An isoleucine sits on a short loop just past the end of a helix, and three side chains of a nanobody gather around it. It belongs to our target, an RNA polymerase sigma-70 factor (Family 1) from Bacteroidales.

Target sequence: MDIKDRFEQIYKAYSKPMFLYALSFLISEEEAEDVIQEVFVNFWKDNTYQKIKNEVTKTYLFRSVKNNCLNRLKKKDVLRDRLDLLREDIVEEEMMNWNDELIQEVENEIANMPEQTREIIQAVFFRDLKYQEVADQLGVSINTVKTLLKHGMKYLRERFSGRGDLFLLMVLVK

Starting nanobody: QVQLVESGGGLVQAGGSLRLSCAASGSTSGINVEGWYRQAPGKQRELVAAISRVGNIEYADSVKGRFTLSRDNAKNTVYLQMNSLKPEDTAVYYCNVRALGSYWGQGTQVTVSS

Predicted complex (target, then binder):
């Protein structure tokens, strides 16, 4: 596995729970996105990715998010002693373990979709089929596949706070 | 999985006060941001006030000093104390929470008469 593939896998696995962790500090989704960008840029740029063992990468990334968020709040004159550090520790644990709960919630929402839409999403994301292959297997036009996929992804995006493309890629690709 | 119950809206004269409540139930342990938005007729929905899980609070500039957001974690309830109300504050007020998903209350009307 080359360096770019490993980095991409780490980004896909952790960027969404890191974003949700940043939101436990910050109000602005745009600012939380900036935190995630800064953390991953520094992780790649400094070769930190190569220096840190795989088993501690998750902890390193989440602590980098925490430190970035606290620094931003400090620049806004939000005093650290006003923050609920017990709630912060609970959020960190929840986000580091979120994958199982999130996958179940996404799977439940996919199960509630109309049958054809569900089958299209599963074929594209779980079985990695191209749109024409899906159309052929289901006996529908490629335009029907595109339309139902668009509607299904819109539903998931709206249900999961509009971050569906990155969020759903992290969940569905796994 | 999160249900929101809003209360406290109504009609009030300019200069008066109202207190809005939003009680959350269901899967509340994952809530990261809680707050209030408002939408006046013909306008887009705008942030009024929000609190992050660790207690960071932000207000819209138009309400700073007049509105106070508070949270009772034991009751999973956020409150918006609205003082010195102006006719421009007239809107439907929506509670919003962000967890794994985004959840909205039904909306409560606030009307400020001159």
């Amino acid at each position: 596995m080359d360096i770019k593939d490993r980095f991409e896998q780490i980004y896909k696995a952790y960027s969404k729970p890191m974003f949700l962790y940043a939101l436990s500090f910050l109000i602005s989704e745009e600012e939380a996105e900036d935190v995630i960008q800064e953390v991953f840029v520094n992780f790649w740029k400094d070769n930190t990715y190569q220096k840190i063992k795989n088993e501690v990468t998750k902890t390193y990334l989440f602590r980098s998010v925490k430190n970035n968020c606290l620094n931003r709040l400090k620049k806004k004159d939000v005093l650290r002693d006003r923050l609920d550090l017990l709630r912060e520790d609970i959020v960190e644990e929840e986000m580091m373990n979120w994958n199982d709960e999130l996958i179940q919630e996404v799977e439940n929402e996919i199960a509630n979709m109309p049958e054809q839409t569900r089958e299209i999403i599963q074929a594209v994301f779980f079985r990695d089929l191209k749109y024409q292959e899906v159309a052929d297997q289901l006996g529908v036009s490629i335009n029907t596949v595109k339309t139902l996929l668009k509607h299904g992804m819109k539903y998931l995006r709206e249900r999961f706070s509009g971050r569906g493309d990155l969020f759903l890629l992290m969940v569905l690709v796994k | 999985q999160v249900q929101l119950v809003e209360s406290g809206g109504g009609l009030v004269q300019a200069g008066g006060s109202l207190r809005l409540s939003c009680a959350a139930s269901g899967s509340t342990s994952g809530i990261n941001v809680e707050g209030w938005y408002r939408q006046a007729p013909g306008k887009q929905r705008e942030l009024v006030a929000a609190i992050s899980r660790v207690g960071n609070i932000e207000y819209a500039d138009s309400v700073k000093g007049r509105f106070t957001l508070s949270r009772d974690n034991a009751k999973n309830t956020v409150y918006l104390q609205m003082n010195s109300l102006k006719p421009e504050d007239t809107a439907v007020y929506y509670c919003n929470v962000r967890a794994l998903g985004s959840y909205w209350g039904q909306g409560t009307q606030v009307t400020v008469s001159s």

Residues are numbered sequentially along each chain, not by an antibody scheme. Every structure and outcome here is a computer model's reading of the interface, with nothing measured at the bench.

That isoleucine is target Ile27, met by binder Val33, Ala50 and Glu58. The binder's CDR2 loop hydrogen-bonds to the neighboring backbone of target Ser24 and Phe25, CDR1 rests against the same helix, and CDR3 reaches target Glu29. Each round of mutations is applied to the best design so far, and mutated positions always belong to the binder.

## Design 1: positions 32 and 58

Asn32 hydrogen-bonds to the backbone of target Leu20 and touches target Leu23 and Ser24. Glu58 lies against target Ile27 and forms a salt bridge with target Lys76. What does p.Asn32Leu/p.Glu58Ile do?

Prediction: This is a poorer predicted binder, so the starting design stays. The pose shifts, with Leu32 against target Leu20 and Ser24, and Ile58 against target Ile27. Neither new side chain can make the old polar interaction, and either loss could be responsible.

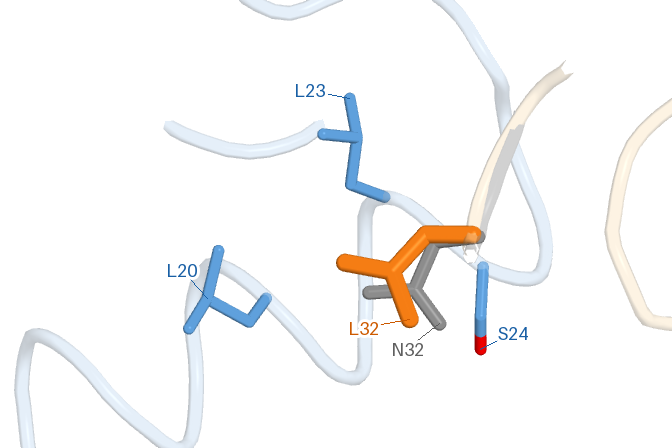
The p.Asn32Leu site, with the old binder overlaid on the new pose, shows the old side chain in gray, the new in orange, and target Leu20, Leu23 and Ser24 in blue. The close-ups each come from a single predicted structure, whose polar contacts are dashed; the text counts only contacts that most of the models share.

## Design 2: positions 30 and 102

Gly30 has no consistent target contact, and Ser102 only grazes target Arg159. How does p.Gly30Leu/p.Ser102Gly fare?

Prediction: Predicted binding is sharply reduced, and the nanobody can no longer be placed reliably. The old contacts do not explain this. Removing one glycine and adding another may change the shapes the loops prefer.

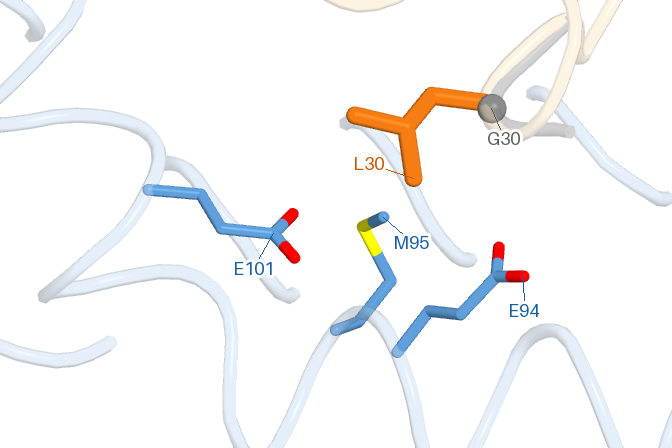
The p.Gly30Leu mutation is overlaid on the earlier pose, near target Glu94, Met95 and Glu101.

## Design 3: positions 29 and 58

Ser29 brushes target Glu94, while Glu58 reaches target Ile27 and Lys76. What follows from p.Ser29Gln/p.Glu58Asp?

Prediction: The result is a much poorer predicted binder with no dependable pose. Aspartate keeps the charge but is one carbon shorter, so it may fall short of the lysine. The glutamine could also be to blame.

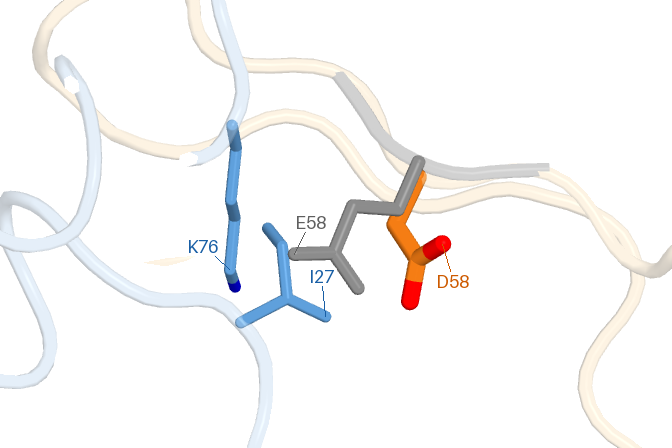
The p.Glu58Asp mutation is overlaid on the earlier pose, with target Ile27 and Lys76.

## Design 4: position 102

Ser102, in CDR3, makes only glancing contact with target Arg159. What happens with the larger ring of p.Ser102His?

Prediction: Predicted binding is improved, and this becomes the best design so far. The pose shifts, and His102 hydrogen-bonds to target Glu29, already the partner of binder Arg98. Histidine's longer reach probably gives that carboxylate an extra donor.

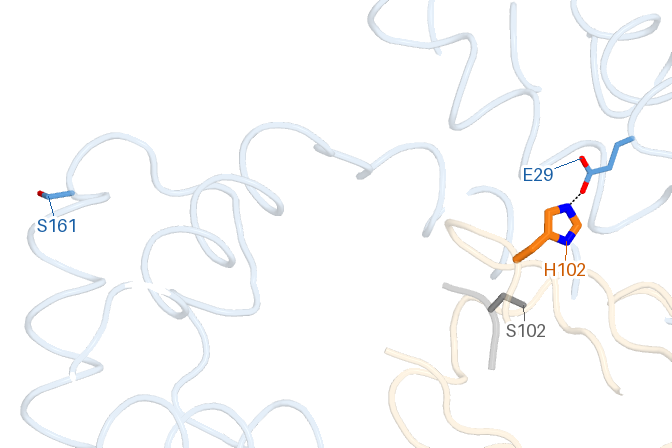
The p.Ser102His mutation appears with target Glu29 and Ser161.

## Design 5: positions 29, 33, 51 and 99

Val33 sits against target Leu23 and Ile27. Binder Ser29, Ile51 and Ala99 lightly touch target Glu94, Ile27 and Leu20, respectively. What comes of p.Ser29Pro/p.Val33Thr/p.Ile51Tyr/p.Ala99Gly?

Prediction: Predicted binding is greatly reduced, and no convincing complex emerges. Threonine may put a hydroxyl against a greasy patch, while proline, tyrosine or glycine could reshape the loops. These effects cannot be separated.

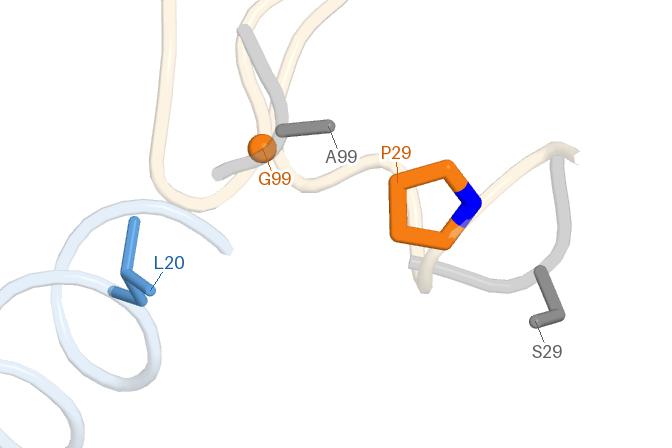
The p.Ser29Pro/p.Ala99Gly mutations are overlaid on the earlier pose, with target Leu20.

## Design 6: position 32

Asn32 still bonds to the backbone of target Leu20, beside target Leu23 and Ser24. How does the interface respond to p.Asn32Glu?

Prediction: This is a far poorer predicted binder, and its placement is uncertain. Charged glutamate cannot donate a hydrogen bond as asparagine does, and it is probably costly to strip of water among leucines.

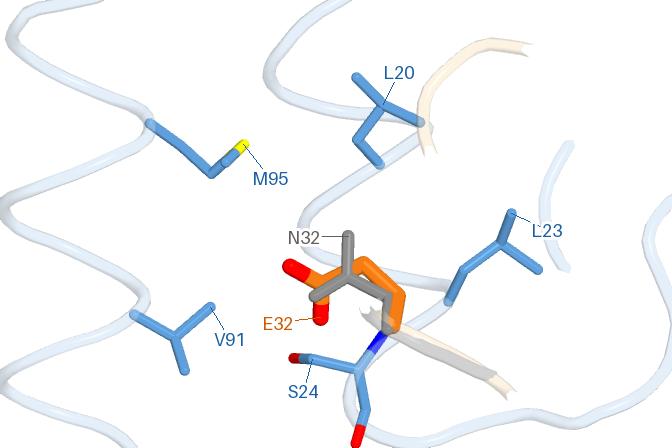
The p.Asn32Glu mutation is overlaid on the earlier pose, among target Leu20, Leu23, Ser24, Val91 and Met95.

## Design 7: positions 32 and 53

Asn32 lies along target Leu20, Leu23 and Ser24. Arg53 shares a backbone hydrogen bond with target Ser24, touches target Val91 and pairs with target Glu94, close to the positive charge of target Arg87. What does p.Asn32Leu/p.Arg53Lys bring?

Prediction: It gives a better predicted binder, and both mutations join His102 in the best design so far. In a shifted pose, Leu32 contacts target Leu20, Leu23 and Ser24. Lys53 loses the salt bridge but keeps its backbone bond, and the backbones of Lys53 and binder Val54 now also bond to target Arg87.

Leucine plausibly suits the nonpolar helix face, though neither mutation can take sole credit. Its presence here does turn suspicion toward p.Glu58Ile in design 1.

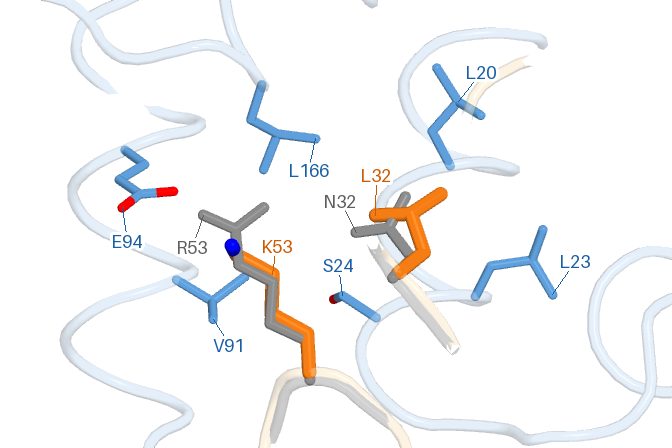
The p.Asn32Leu/p.Arg53Lys sites, with the old binder overlaid on the new pose, appear with target Leu20, Leu23, Ser24, Val91 and Glu94.

## Design 8: positions 30, 52, 54 and 98

Gly30 grazes target Asp165, and Ser52 bonds to the backbone of target Ser24 and Phe25. Val54 nestles between those two and target Leu86, Arg87, Glu88 and Val91. Arg98 touches target Leu23 and pairs with target Glu29. Where does p.Gly30Phe/p.Ser52Ala/p.Val54Ile/p.Arg98Ile lead?

Prediction: Predicted binding is strongly reduced, leaving no trustworthy pose. Losing the serine hydroxyl and the arginine charge are both plausible causes, but four simultaneous mutations leave the question open.

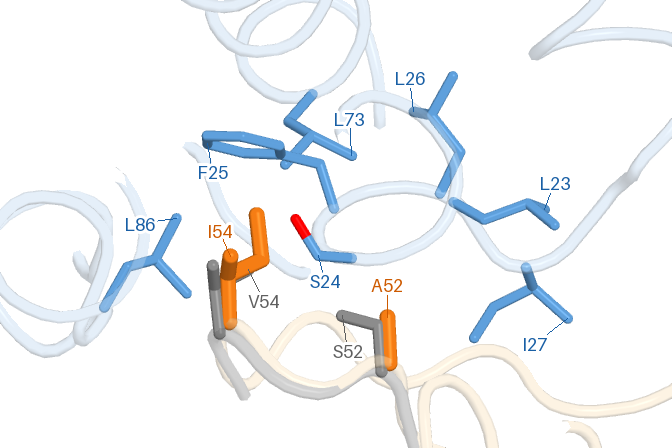
The p.Ser52Ala/p.Val54Ile mutations are overlaid on the earlier pose, near target Ser24, Phe25, Ile27 and Leu86.

## Design 9: position 58

Glu58 touches target Ile27 and sits between opposite charges, attracted by target Lys76 and close to target Glu31. What does p.Glu58Ile do alone?

Prediction: Predicted binding is reduced, so glutamate stays. Ile58 keeps the contact with target Ile27, which binder Ser52 now also touches, but the salt bridge is gone. That attraction seems to outweigh any repulsion from the nearby acid.

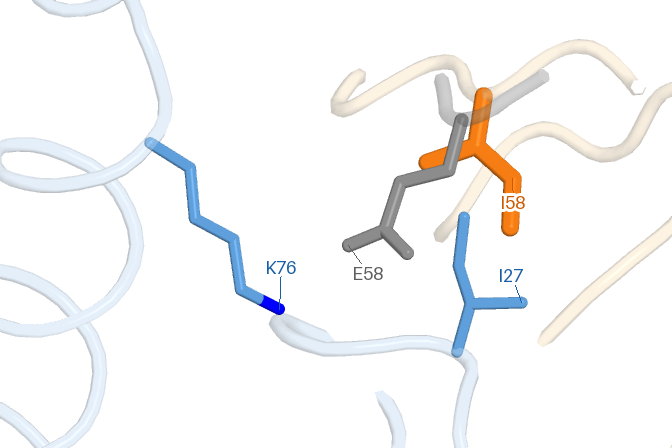
The p.Glu58Ile mutation is shown beside target Ile27 and Lys76.

## Design 10: position 52

Ser52 rests on target Phe25 and bonds to the backbone there and at target Ser24. What is the effect of p.Ser52Arg?

Prediction: The nanobody becomes a much poorer predicted binder, without a well-defined position on the target. A small hydroxyl can tuck against the end of a helix, where a long, charged arginine probably has no room.

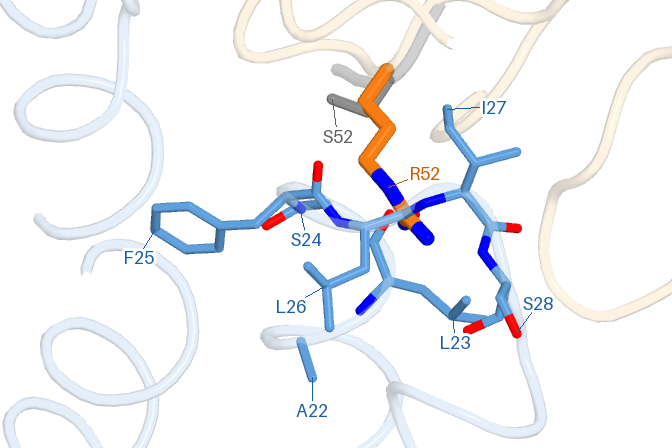
The p.Ser52Arg mutation is overlaid on the earlier pose, along target Ala22 through Ser28.

## Design 11: positions 52 and 54

Ser52 bonds to target Ser24 and Phe25, while Val54 links target Ser24 and Arg87 through its backbone and touches target Phe25, Leu86 and Val91. How does p.Ser52Thr/p.Val54Thr turn out?

Prediction: Predicted binding is heavily reduced, and the model finds no clear arrangement. Threonine adds a methyl at position 52 and swaps a methyl for a hydroxyl at 54. Crowding at the first or polarity at the second could upset a close fit.

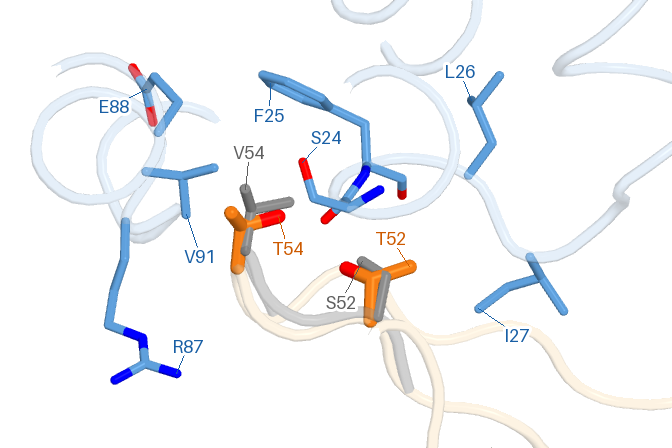
The p.Ser52Thr/p.Val54Thr mutations are overlaid on the earlier pose, with target Ser24, Phe25, Arg87 and Val91.

## Design 12: positions 29, 30, 51 and 101

Ser29 now bonds to the backbone of target Asp165, a residue Gly30 skims. Ile51 brushes target Ile27, and Gly101 has no regular partner. What about p.Ser29Thr/p.Gly30Asp/p.Ile51Leu/p.Gly101Ala?

Prediction: Predicted binding is essentially unchanged, and the mutations are not kept. Asp30 takes over the bond to target Asp165 despite their matching charges, while Thr29 just grazes target Gly164. Leu51 and Ala101 remain marginal. This looks like one peripheral contact traded for another.

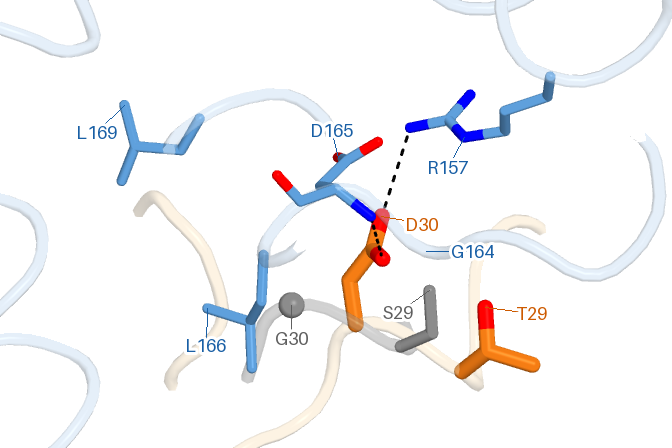
The p.Ser29Thr/p.Gly30Asp mutations appear near target Gly164, Asp165 and Leu166.

## Design 13: positions 54 and 58

Val54 bridges the backbones of target Ser24 and Arg87, and Glu58 engages target Ile27 and Lys76. What does the model make of p.Val54Trp/p.Glu58Gln?

Prediction: It is a far poorer predicted binder. The pose moves, and Trp54 holds on to target Ser24 and reaches target Glu94 but loses the bond to target Arg87. Gln58 has no salt bridge and only skims target Ile27 and Ser28. Binder Leu32 and Lys53 also lose some packing. The bulky ring may displace the loop, compounding the loss of charge.

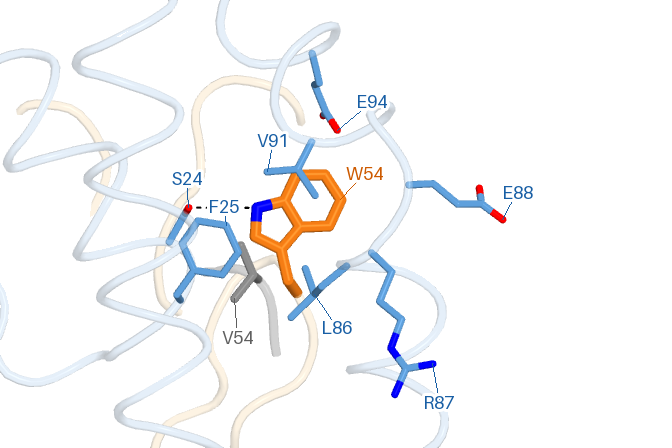
The p.Val54Trp mutation is shown among target Ser24, Phe25, Leu86, Arg87, Val91 and Glu94.

## Design 14: position 98

Arg98, in CDR3, leans on target Leu23 and forms a salt bridge with target Glu29. How does p.Arg98Ile fare by itself?

Prediction: Predicted binding is greatly reduced, with no reliable pose. Isoleucine offers nonpolar surface but lacks arginine's reach and charge, suggesting that the salt bridge is an anchor. This mutation alone could account for design 8, although that does not clear the other three.

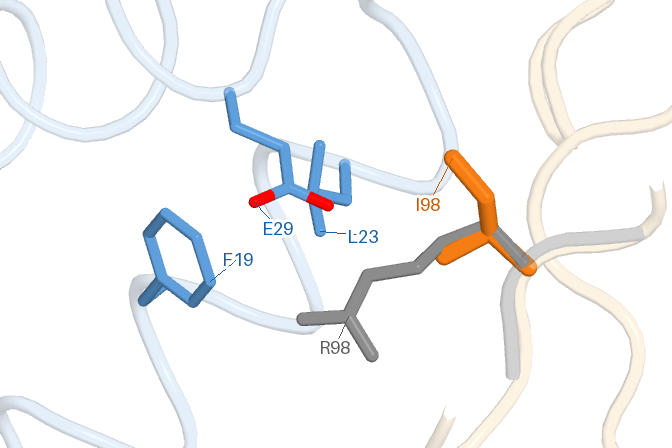
The p.Arg98Ile mutation is overlaid on the earlier pose, with target Phe19, Leu23 and Glu29.

## Design 15: positions 29, 30, 53 and 56

Ser29 and Gly30 sit by target Asp165, and Lys53 contacts target Ser24, Arg87 and Val91. Asn56 bonds to the backbone of target Phe25 and touches target Leu73. What results from p.Ser29Lys/p.Gly30Phe/p.Lys53Arg/p.Asn56Tyr?

Prediction: Predicted binding is improved, and all four mutations are kept. The pose shifts, and Tyr56 trades the backbone bond for contact with target Ile27, Leu73, Lys76 and Val78. Phe30 lies against target Glu94, which Lys29 only brushes. The restored Arg53 adds a side-chain bond to the backbone of target Arg87, while binder Ser52 loses its bond to target Ser24. Broader aromatic packing is a likely contributor, but no mutation is isolated.

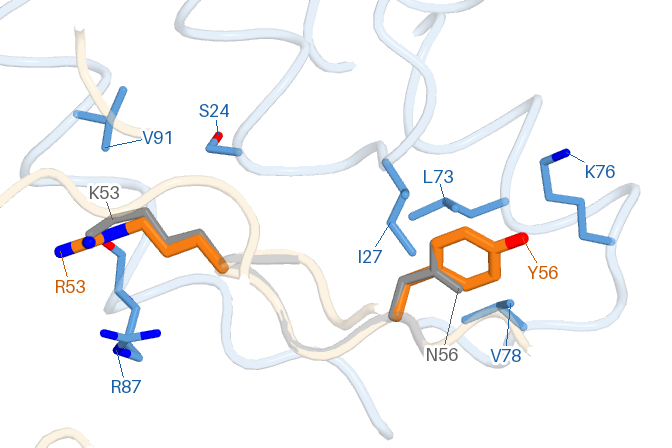
The p.Lys53Arg/p.Asn56Tyr sites, with the old binder overlaid on the new pose, appear with target Ile27, Leu73, Lys76, Val78 and Arg87.

## What this target wants

Design 15 is the best overall, a much better predicted binder than the start, with a confidently modelled interface. It carries p.Ser29Lys/p.Gly30Phe/p.Asn32Leu/p.Asn56Tyr/p.Ser102His.

Final nanobody: QVQLVESGGGLVQAGGSLRLSCAASGSTKFILVEGWYRQAPGKQRELVAAISRVGYIEYADSVKGRFTLSRDNAKNTVYLQMNSLKPEDTAVYYCNVRALGHYWGQGTQVTVSS

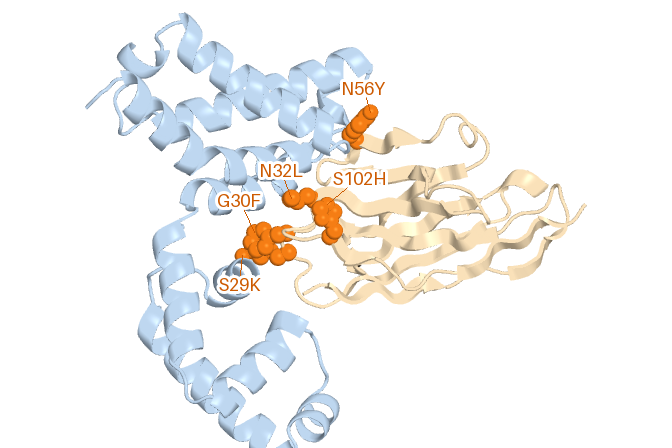
The whole final complex shows the target in pale blue and the binder in pale orange, with side chains that differ from the start as orange spheres.

The predictions favor a CDR2 fitted closely to target Ser24 and Phe25, with a small serine at binder position 52, a long basic residue at 53 and a compact, nonpolar valine at 54. At target Glu29 they favor the charge of binder Arg98 and the hydrogen bond of His102, each supported by a single mutation. Binder Glu58 is preferred to isoleucine, although its salt bridge to target Lys76 is not evident in the final complex.

Around this core, the predictions appear to favor nonpolar packing: binder Leu32 on target Leu20 and Leu23, binder Val33 and Tyr56 around target Ile27, and binder Phe30 at the rim. That evidence comes from combined mutations and is less certain. They argue against an acid at binder position 32, a long charged side chain at 52, and isoleucine in place of the charges at 58 or 98. More tentatively, they discourage extra bulk or polarity at 54.